# Side-chain replacements in an antibody Fv against a BrnT family toxin

Our target is a BrnT family toxin from Hyphomicrobiales: MRSPRFTWDPAKNRLNLAKHGIAFEDVVSMFDGPRAERQDDRFDYGEIRNVAIGLANGHETTVIYTVNDDGQIRIISAWRSIEG

We start from this Fv, numbered sequentially along each chain: VH: QVQLQQSDAELVKPGASVKISCKASGYTLTGLQMHWVKQKPEQGLEWIGYINLNYGKAKYNEKFKGKATLTADKSSSTAYMQLNSLTSEDSAVYFCKMTAAKYWGQGTTLTVSS VL: DIVMTQSQKFMSTSLGNRVSVTCKASQNVGNSVAWFQQKPGQSPKTLIYSASTRASGVPDRFTGSGSGTDFTLTINNVQSEDLAEYFCQQRYSYPWTFGGGTKLEIK

A model of the two together, with the target as the first chain:
Amino acid sequence: MRSPRFTWDPAKNRLNLAKHGIAFEDVVSMFDGPRAERQDDRFDYGEIRNVAIGLANGHETTVIYTVNDDGQIRIISAWRSIEG
Amino acid sequence: QVQLQQSDAELVKPGASVKISCKASGYTLTGLQMHWVKQKPEQGLEWIGYINLNYGKAKYNEKFKGKATLTADKSSSTAYMQLNSLTSEDSAVYFCKMTAAKYWGQGTTLTVSS
Amino acid sequence: DIVMTQSQKFMSTSLGNRVSVTCKASQNVGNSVAWFQQKPGQSPKTLIYSASTRASGVPDRFTGSGSGTDFTLTINNVQSEDLAEYFCQQRYSYPWTFGGGTKLEIK
Repeated sequence: MRSPRFTWDPAKNRLNLAKHGIAFEDVVSMFDGPRAERQDDRFDYGEIRNVAIGLANGHETTVIYTVNDDGQIRIISAWRSIEG
Repeated sequence: QVQLQQSDAELVKPGASVKISCKASGYTLTGLQMHWVKQKPEQGLEWIGYINLNYGKAKYNEKFKGKATLTADKSSSTAYMQLNSLTSEDSAVYFCKMTAAKYWGQGTTLTVSS
Repeated sequence: DIVMTQSQKFMSTSLGNRVSVTCKASQNVGNSVAWFQQKPGQSPKTLIYSASTRASGVPDRFTGSGSGTDFTLTINNVQSEDLAEYFCQQRYSYPWTFGGGTKLEIK
């Protein structure tokens, strides 16, 4: 499920839920709250990917996203952040 | 919606430097990049580089390293491009374009004239 | 650098016609292509991103298609306000590169 503010590939959402136990619908509220953000510079992506770390349903969650020309947030992956 | 306002046209002499600004408004995300593009009628559009407005991280087209320096002021939501050692080849219209915007900045015309 | 080639520099058409602007990449760029419209005296605006996604507010008579190396912007039912220059751009790798542009005029 997408809102006009957010978009994603439904297949990636299903894979993310299977792999990480997180559906993208459940992380969108993190973008209305405080979060740490940085650019994902591990690779020279032609379209920039961003890392956001914040709370989703009370758990620290890491989200990888990009932004399109319409200003929509496209969620690429999400997982619970692991304490070190 | 994102709005981009660029600084006024510049007329400068060869060898000088110029600093062009692009002020962004109407956005709330911190993960956005400001891209800069050069347009000359005979050479079309050339990507110069980008800078992230919040982190100050920049990436350059190799052709413009040493010519262009990209900076940002997070508090004013303004990106800057400094062009050094100007020659007539630098005469062009320069645009800013932000990741989340479908409309580019209005352009800043630079004329390098002796 | 990836070269984006728009082989037609000028195109002429009549109101109501269908025109196609082509763009060829020198290597596979997936669907990481955008199309821009620049009207005389104005800055560019995005028409299409991700090869076929119409930006909000763009009339549905504008259609983007293609993947890999061959991309097309199709304008159906050409209107007078479509007089502009059209550019493709790849966003697959840095440096980002643009096609040379195609100027559309109406007889």

Every structure and binding outcome here is a computed prediction, not a measurement.

Step 1. We begin with light p.Tyr49His. This framework tyrosine lies against target Asn68, Asp69 and Asp70, hydrogen bonding to the first and last. The modelled interaction gets weaker, so the starting design remains our parent, the best so far. Histidine reaches only target Asn68, probably because its smaller ring cannot span the loop.

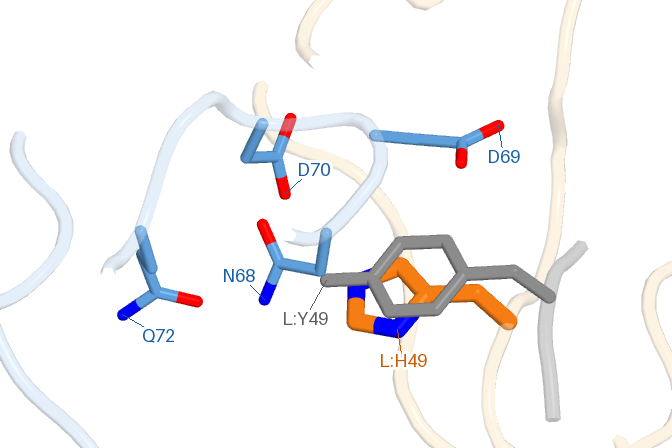
Light p.Tyr49His beside target Asn68, Asp69 and Asp70, with the old side chain gray, the new one orange and the target blue. Each close-up shows one of several predicted models, with close polar atoms joined by dashes; the description keeps to bonds found in a majority of the models.

Step 2. Next is heavy p.Ala100Pro, at a CDR-H3 alanine that skims the target from Val67 to Gly71. Predicted affinity decreases sharply, and we keep the parent. No reliable binding arrangement emerges; perhaps proline forbids a backbone shape this loop needs.

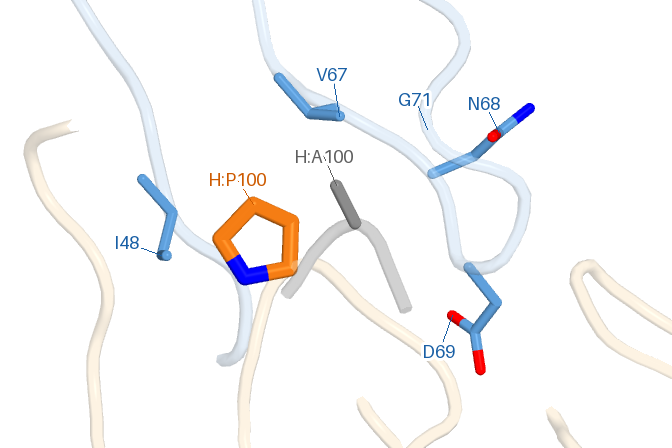
Heavy p.Ala100Pro near target Val67, Asn68 and Asp69.

Step 3. Here heavy p.Thr99Gln joins light p.Ser32Arg, p.Tyr49His and p.Tyr94Phe. Heavy Thr99 rests on target Val67, light Ser32 grazes target Glu47, and light Tyr49 spans target Asn68 to Asp70. Light Tyr94 covers target Tyr45, Gly46 and Ile48, hydrogen bonding to the glycine's backbone. The combination scores above the parent and takes its place. Heavy Gln99 now hydrogen bonds to the target's Val67 backbone. Light Arg32 bonds to the target's Tyr45 backbone and forms a salt bridge with its Glu47, though close to its positive Arg49. Light His49 bonds to target Asn68, and light Phe94 lies on target Gly46 and Glu47. The longer polar side chains plausibly help, but we cannot credit any one replacement.

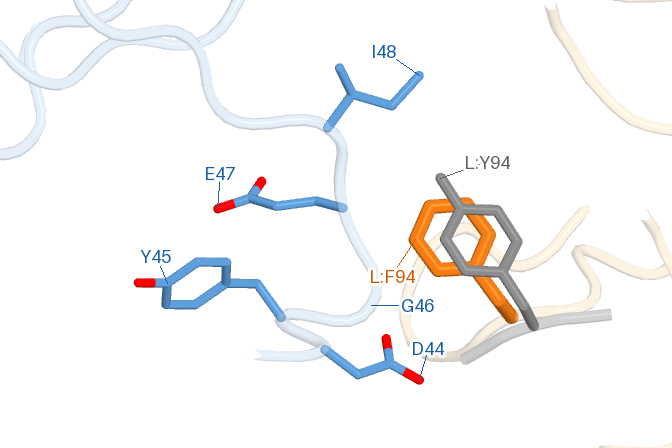
Light p.Tyr94Phe along target Asp44 to Ile48.

Step 4. Light p.Tyr92Phe removes a hydroxyl from a CDR-L3 ring that only brushes target Tyr45 and Gly46. It is predicted to be harmless, with no gain, so the parent stays. Phenylalanine is just as peripheral, suggesting the hydroxyl contributes little.

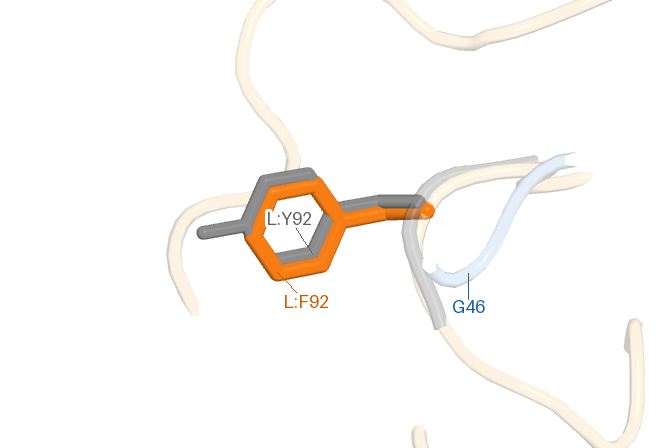
Light p.Tyr92Phe near target Gly46.

Step 5. We combine heavy p.Tyr55Phe and p.Ala101Ser with light p.His49Tyr and p.Trp96Tyr. In that order, the old residues hydrogen bond to the target's Gln39 backbone, Asp69 backbone, Asn68 and Gly46 backbone. Predicted affinity hardly moves, and nothing is carried forward. Light Tyr49 recovers its bond to target Asp70, and light Tyr96 preserves the one to target Gly46, but both heavy positions lose theirs. Gains and losses may cancel.

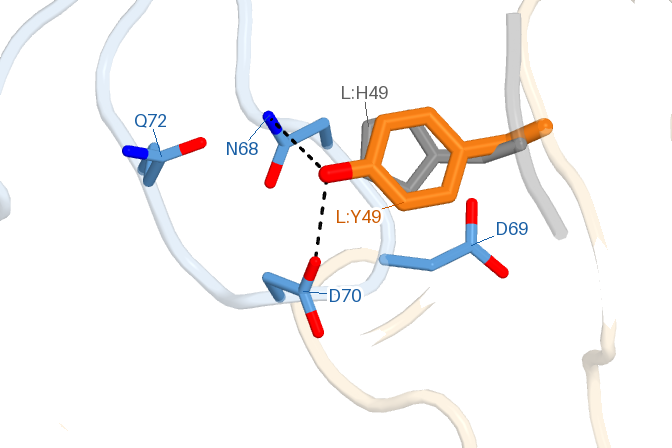
Light p.His49Tyr beside target Asn68, Asp69 and Asp70.

Step 6. Light p.Arg54Lys alters a CDR-L2 residue in marginal contact with target Asp70. The variant scores about level with the parent, which we retain. Lysine keeps both the charge and the faint contact, so the target probably sees little difference.

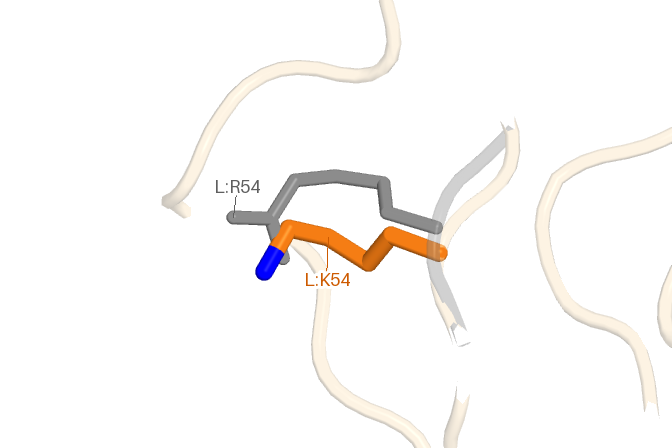
Light p.Arg54Lys, with no target residue near enough to draw.

Step 7. Now consider heavy p.Asn52Leu, in CDR-H2, where asparagine only just reaches target Gln39. This is predicted to be harmful, and we drop it. Leucine makes little contact itself, while heavy Gln33 and Tyr55 both lose hydrogen bonds to target Gln39. The asparagine may help position these neighbours.

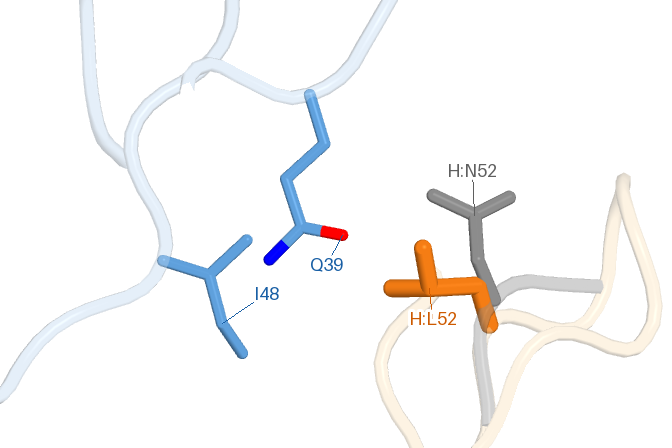
Heavy p.Asn52Leu near target Gln39 and Ile48.

Step 8. Heavy p.Gln33Trp replaces a CDR-H1 glutamine that touches target Ile48 and hydrogen bonds to target Gln39 and Asn50. The modelled interaction gets stronger, giving us a new parent. Tryptophan lies against target Gln39 and Ile48 and still bonds to target Asn50, while heavy Gln99 and Ala100 settle onto target Val67. The indole likely suits this partly nonpolar patch by offering a broad face along with a hydrogen bond donor.

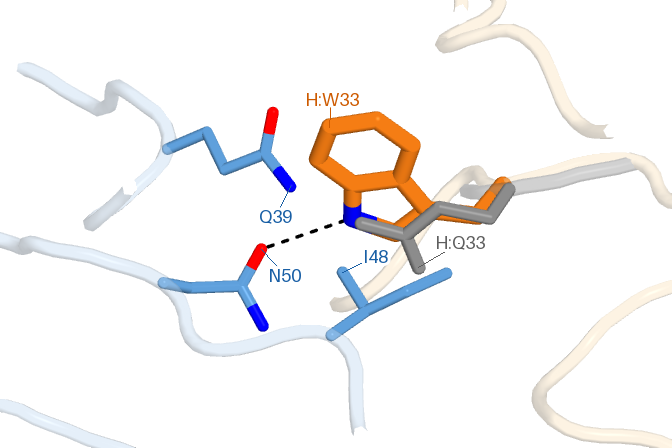
Heavy p.Gln33Trp with target Gln39, Ile48 and Asn50.

Step 9. Heavy p.Tyr55Phe comes with light p.Arg54Gly, p.Ser56Asn and p.Arg91Gln. Heavy Tyr55 touches target Arg38 and bonds to the target's Gln39 backbone. Light Arg54 grazes target Asp70, light Ser56 hydrogen bonds to it, and light Arg91 forms a salt bridge with target Asp69. The result scores far below the parent and is discarded. Light Gly54 gains a backbone bond to target Ser3, but heavy Phe55 loses its hydrogen bond, light Asn56 bonds only through its backbone, and light Gln91 offers just a neutral hydrogen bond. A looser hold on the target's aspartates is a plausible cause.

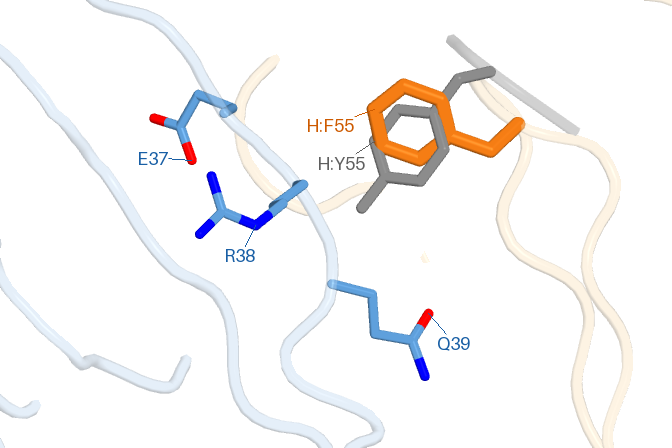
Heavy p.Tyr55Phe beside target Glu37, Arg38 and Gln39.

Step 10. With heavy p.Thr30Asp, we put a charge where threonine leans on target Ile73. Predicted affinity is essentially unchanged, and the parent stands. Aspartate keeps that contact and forms salt bridges with target Arg5 and Arg35, but repulsion from target Glu37 may offset them.

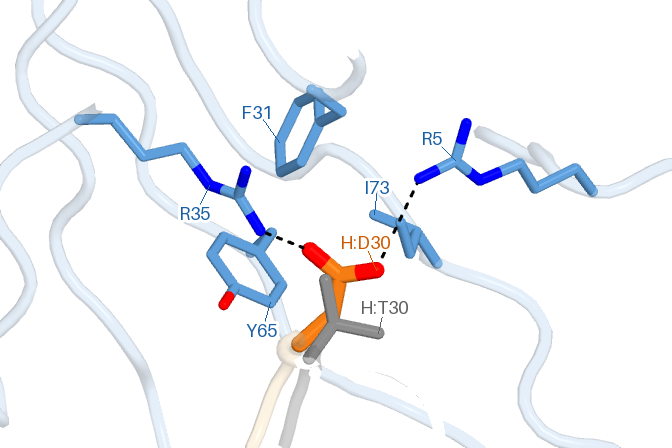
Heavy p.Thr30Asp among target Arg5, Arg35 and Ile73.

Step 11. Light p.Ala55Pro changes a CDR-L2 alanine at the fringe of target Asp70. The modelled interaction is about as strong as before, so we keep alanine. Proline fits against that aspartate, and heavy Lys102 gains a salt bridge to it, but heavy Ala101 loses its backbone bond to target Asp69. It looks like an even trade.

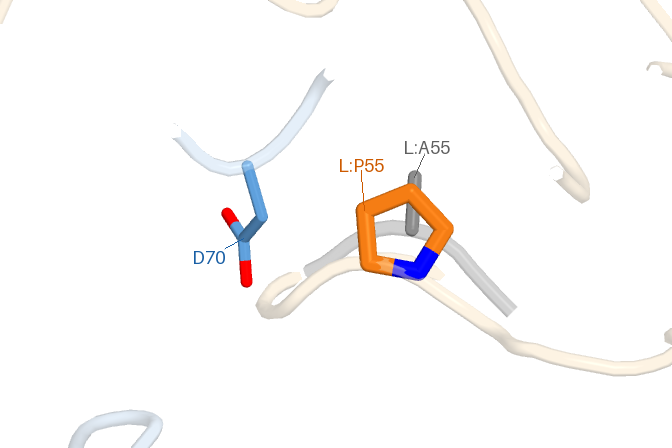
Light p.Ala55Pro next to target Asp70.

Step 12. We try heavy p.Thr30Ser, p.Gly31Ala and p.Gln99His with light p.Phe94Tyr. Heavy Thr30 touches target Ile73, heavy Gly31 skims target Tyr65 and Val67, heavy Gln99 holds that valine, and light Phe94 covers target Gly46 and Glu47. Predicted affinity decreases greatly, and the parent stays. Heavy Ser30 and Ala31 make no lasting contact. Heavy His99 keeps the backbone bond but leans toward target Ile48, while light Tyr94 sits much as phenylalanine does. Lost packing around target Val67 and Ile73 may be responsible.

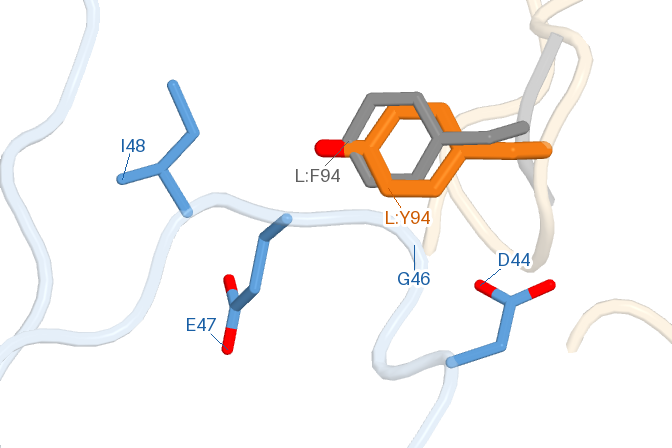
Light p.Phe94Tyr near target Gly46, Glu47 and Ile48.

Step 13. This step brings heavy p.Tyr55Asn, p.Ala100Thr and p.Ala101Val, plus light p.Ala55Ser. The old heavy residues meet the target at Arg38 and Gln39, at Val67, and at Asp69, respectively; light Ala55 grazes target Asp70. The modelled interaction gets much weaker, so none is kept. Heavy Thr100 and light Ser55 add hydrogen bonds to target Gly71 and Asp70, and heavy Val101 retains its backbone bond. However, heavy Asn55 disengages, and heavy Trp33 loses its contact with target Gln39 and its bond to target Asn50. Those losses seem to outweigh the additions.

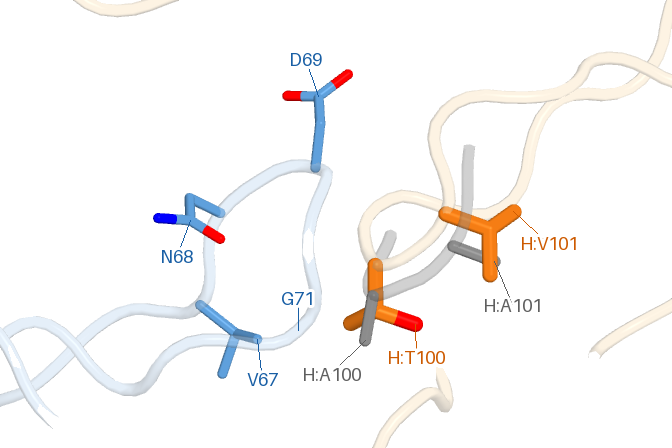
Heavy p.Ala100Thr and p.Ala101Val beside target Val67, Asp69 and Gly71.

Step 14. Heavy p.Ala101Pro replaces an alanine whose backbone hydrogen bonds to that of target Asp69. It is predicted to be very harmful, and we set it aside. The bond disappears, as we would expect when proline removes the amide hydrogen, and heavy Gln99 stops resting on target Val67. A new salt bridge from heavy Lys102 to target Asp70 apparently cannot compensate. Since step 11 loses the same bond without penalty, loop distortion may matter too.

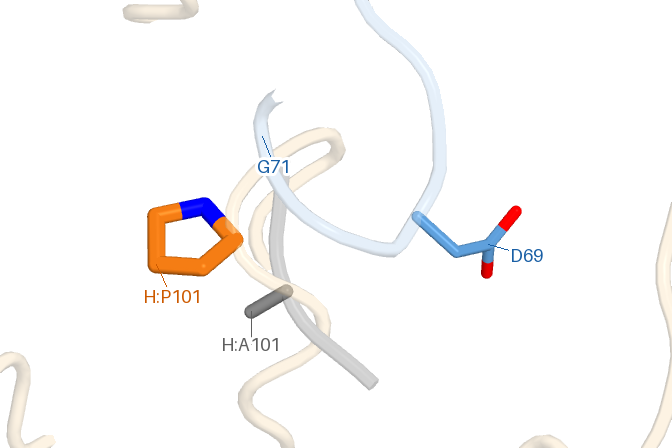
Heavy p.Ala101Pro near target Asp69 and Gly71.

Step 15. Now take heavy p.Gly31Met, p.Tyr55Phe and p.Gln99Glu with light p.Trp96Tyr. The glycine lies near target Tyr65 and Val67, and the others bond to the target backbone at Gln39, Val67 and Gly46, respectively. This design scores far below the parent, which remains. The Fv docks differently: heavy Phe55 moves to a patch including target Ile48 and Val67, and heavy Glu99 pairs with target Arg5 and Arg35. Heavy Met31 and light Tyr96 make little or no contact. Added bulk or charge might disfavor the original fit, but we cannot separate their effects.

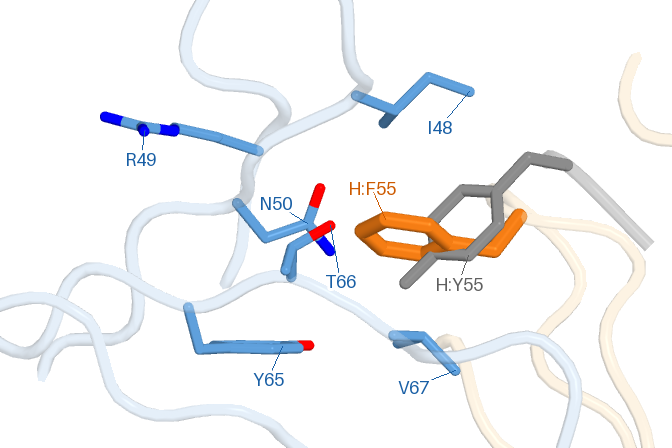
Heavy p.Tyr55Phe near target Ile48, Asn50 and Val67, with the parent overlaid on the variant's pose.

Step 16. Heavy p.Trp33Asp, p.Tyr50Met and p.Lys57Ser accompany light p.Phe94Met. The two heavy rings engage target Gln39 and Ile48, heavy Lys57 pairs with target Asp41, and light Phe94 covers target Gly46 and Glu47. We see a large decrease in predicted affinity and keep the parent. Heavy Asp33 and Met50 still touch target Ile48, but their positions lose hydrogen bonds to target Asn50 and Gln39. Heavy Ser57 and light Met94 scarcely reach the target. Stripping away rings and a salt bridge, while placing a charge against isoleucine, is probably costly.

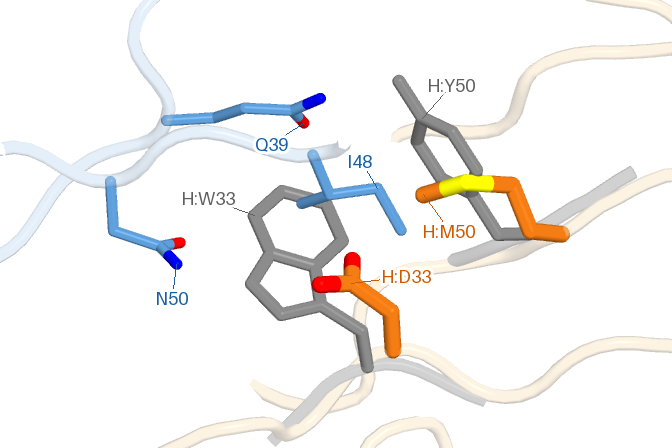
Heavy p.Trp33Asp and p.Tyr50Met with target Gln39, Ile48 and Asn50.

Step 17. We pair heavy p.Thr30Asp and p.His35Val with light p.Arg91Asn and p.Tyr92Ile. Heavy Thr30 touches target Ile73, light Arg91 bridges to target Asp69, and the other two make only glancing contacts. The modelled interaction becomes far weaker, and the parent is retained. Heavy Asp30 repeats its contacts from step 10, where it is harmless alone, so suspicion falls on the other replacements. Light Asn91 loses the salt bridge, a likely contributor, though heavy Val35 and light Ile92 could act indirectly.

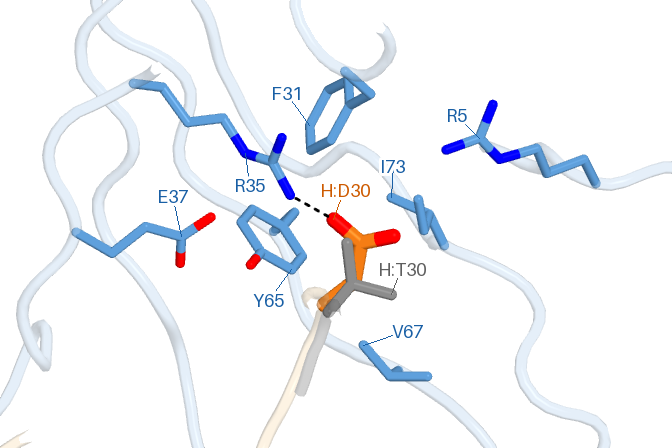
Heavy p.Thr30Asp among target Arg5, Arg35, Glu37 and Ile73.

The best design overall comes from step 8 and scores far above the start, with a confidently predicted interface. It carries heavy p.Gln33Trp and p.Thr99Gln with light p.Ser32Arg, p.Tyr49His and p.Tyr94Phe.

Its sequence is: VH: QVQLQQSDAELVKPGASVKISCKASGYTLTGLWMHWVKQKPEQGLEWIGYINLNYGKAKYNEKFKGKATLTADKSSSTAYMQLNSLTSEDSAVYFCKMQAAKYWGQGTTLTVSS VL: DIVMTQSQKFMSTSLGNRVSVTCKASQNVGNRVAWFQQKPGQSPKTLIHSASTRASGVPDRFTGSGSGTDFTLTINNVQSEDLAEYFCQQRYSFPWTFGGGTKLEIK

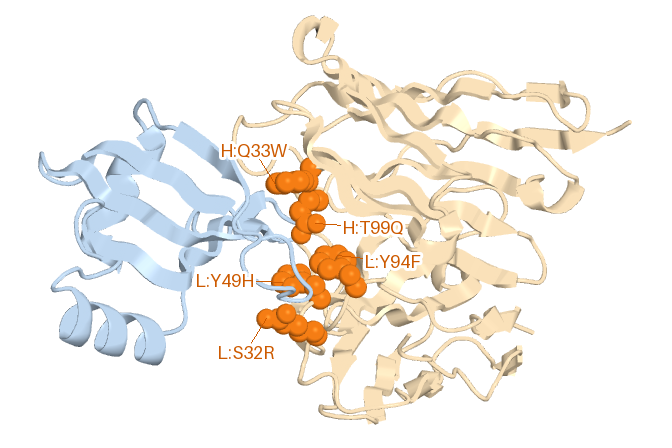
The final complex, with the target pale blue, the binder pale orange and side chains that differ from the start as orange spheres.

So what does this target want? Around its Gln39, Ile48 and Asn50, the predictions favor aromatic side chains that also hydrogen bond: most clearly heavy Trp33, alongside heavy Tyr50 and Tyr55, with polar heavy Asn52 nearby. At target Val67 and Asp69, they favor a close CDR-H3 fit, with heavy Gln99 reaching the target backbone, heavy Ala100 packing, and heavy Ala101 and Lys102 pairing backbone to backbone.

The favored design also meets acids with positive charges: heavy Lys97 and light Arg91 at target Asp69, heavy Lys57 at target Asp41, and light Arg32 at target Glu47. Light Thr46 and Ser56 supply hydroxyls to target Asp69 and Asp70, while the rings of light Phe94 and Trp96 meet target Gly46. These roles rest on modelled contacts and grouped replacements, so they are individually less certain.

The predictions disfavor proline at heavy 100 or 101, leucine at heavy 52, histidine alone at light 49, and combinations that remove the central rings or light Arg91. Extra salt bridges bring no predicted gain here when they come with a like-charged neighbour or a lost backbone bond.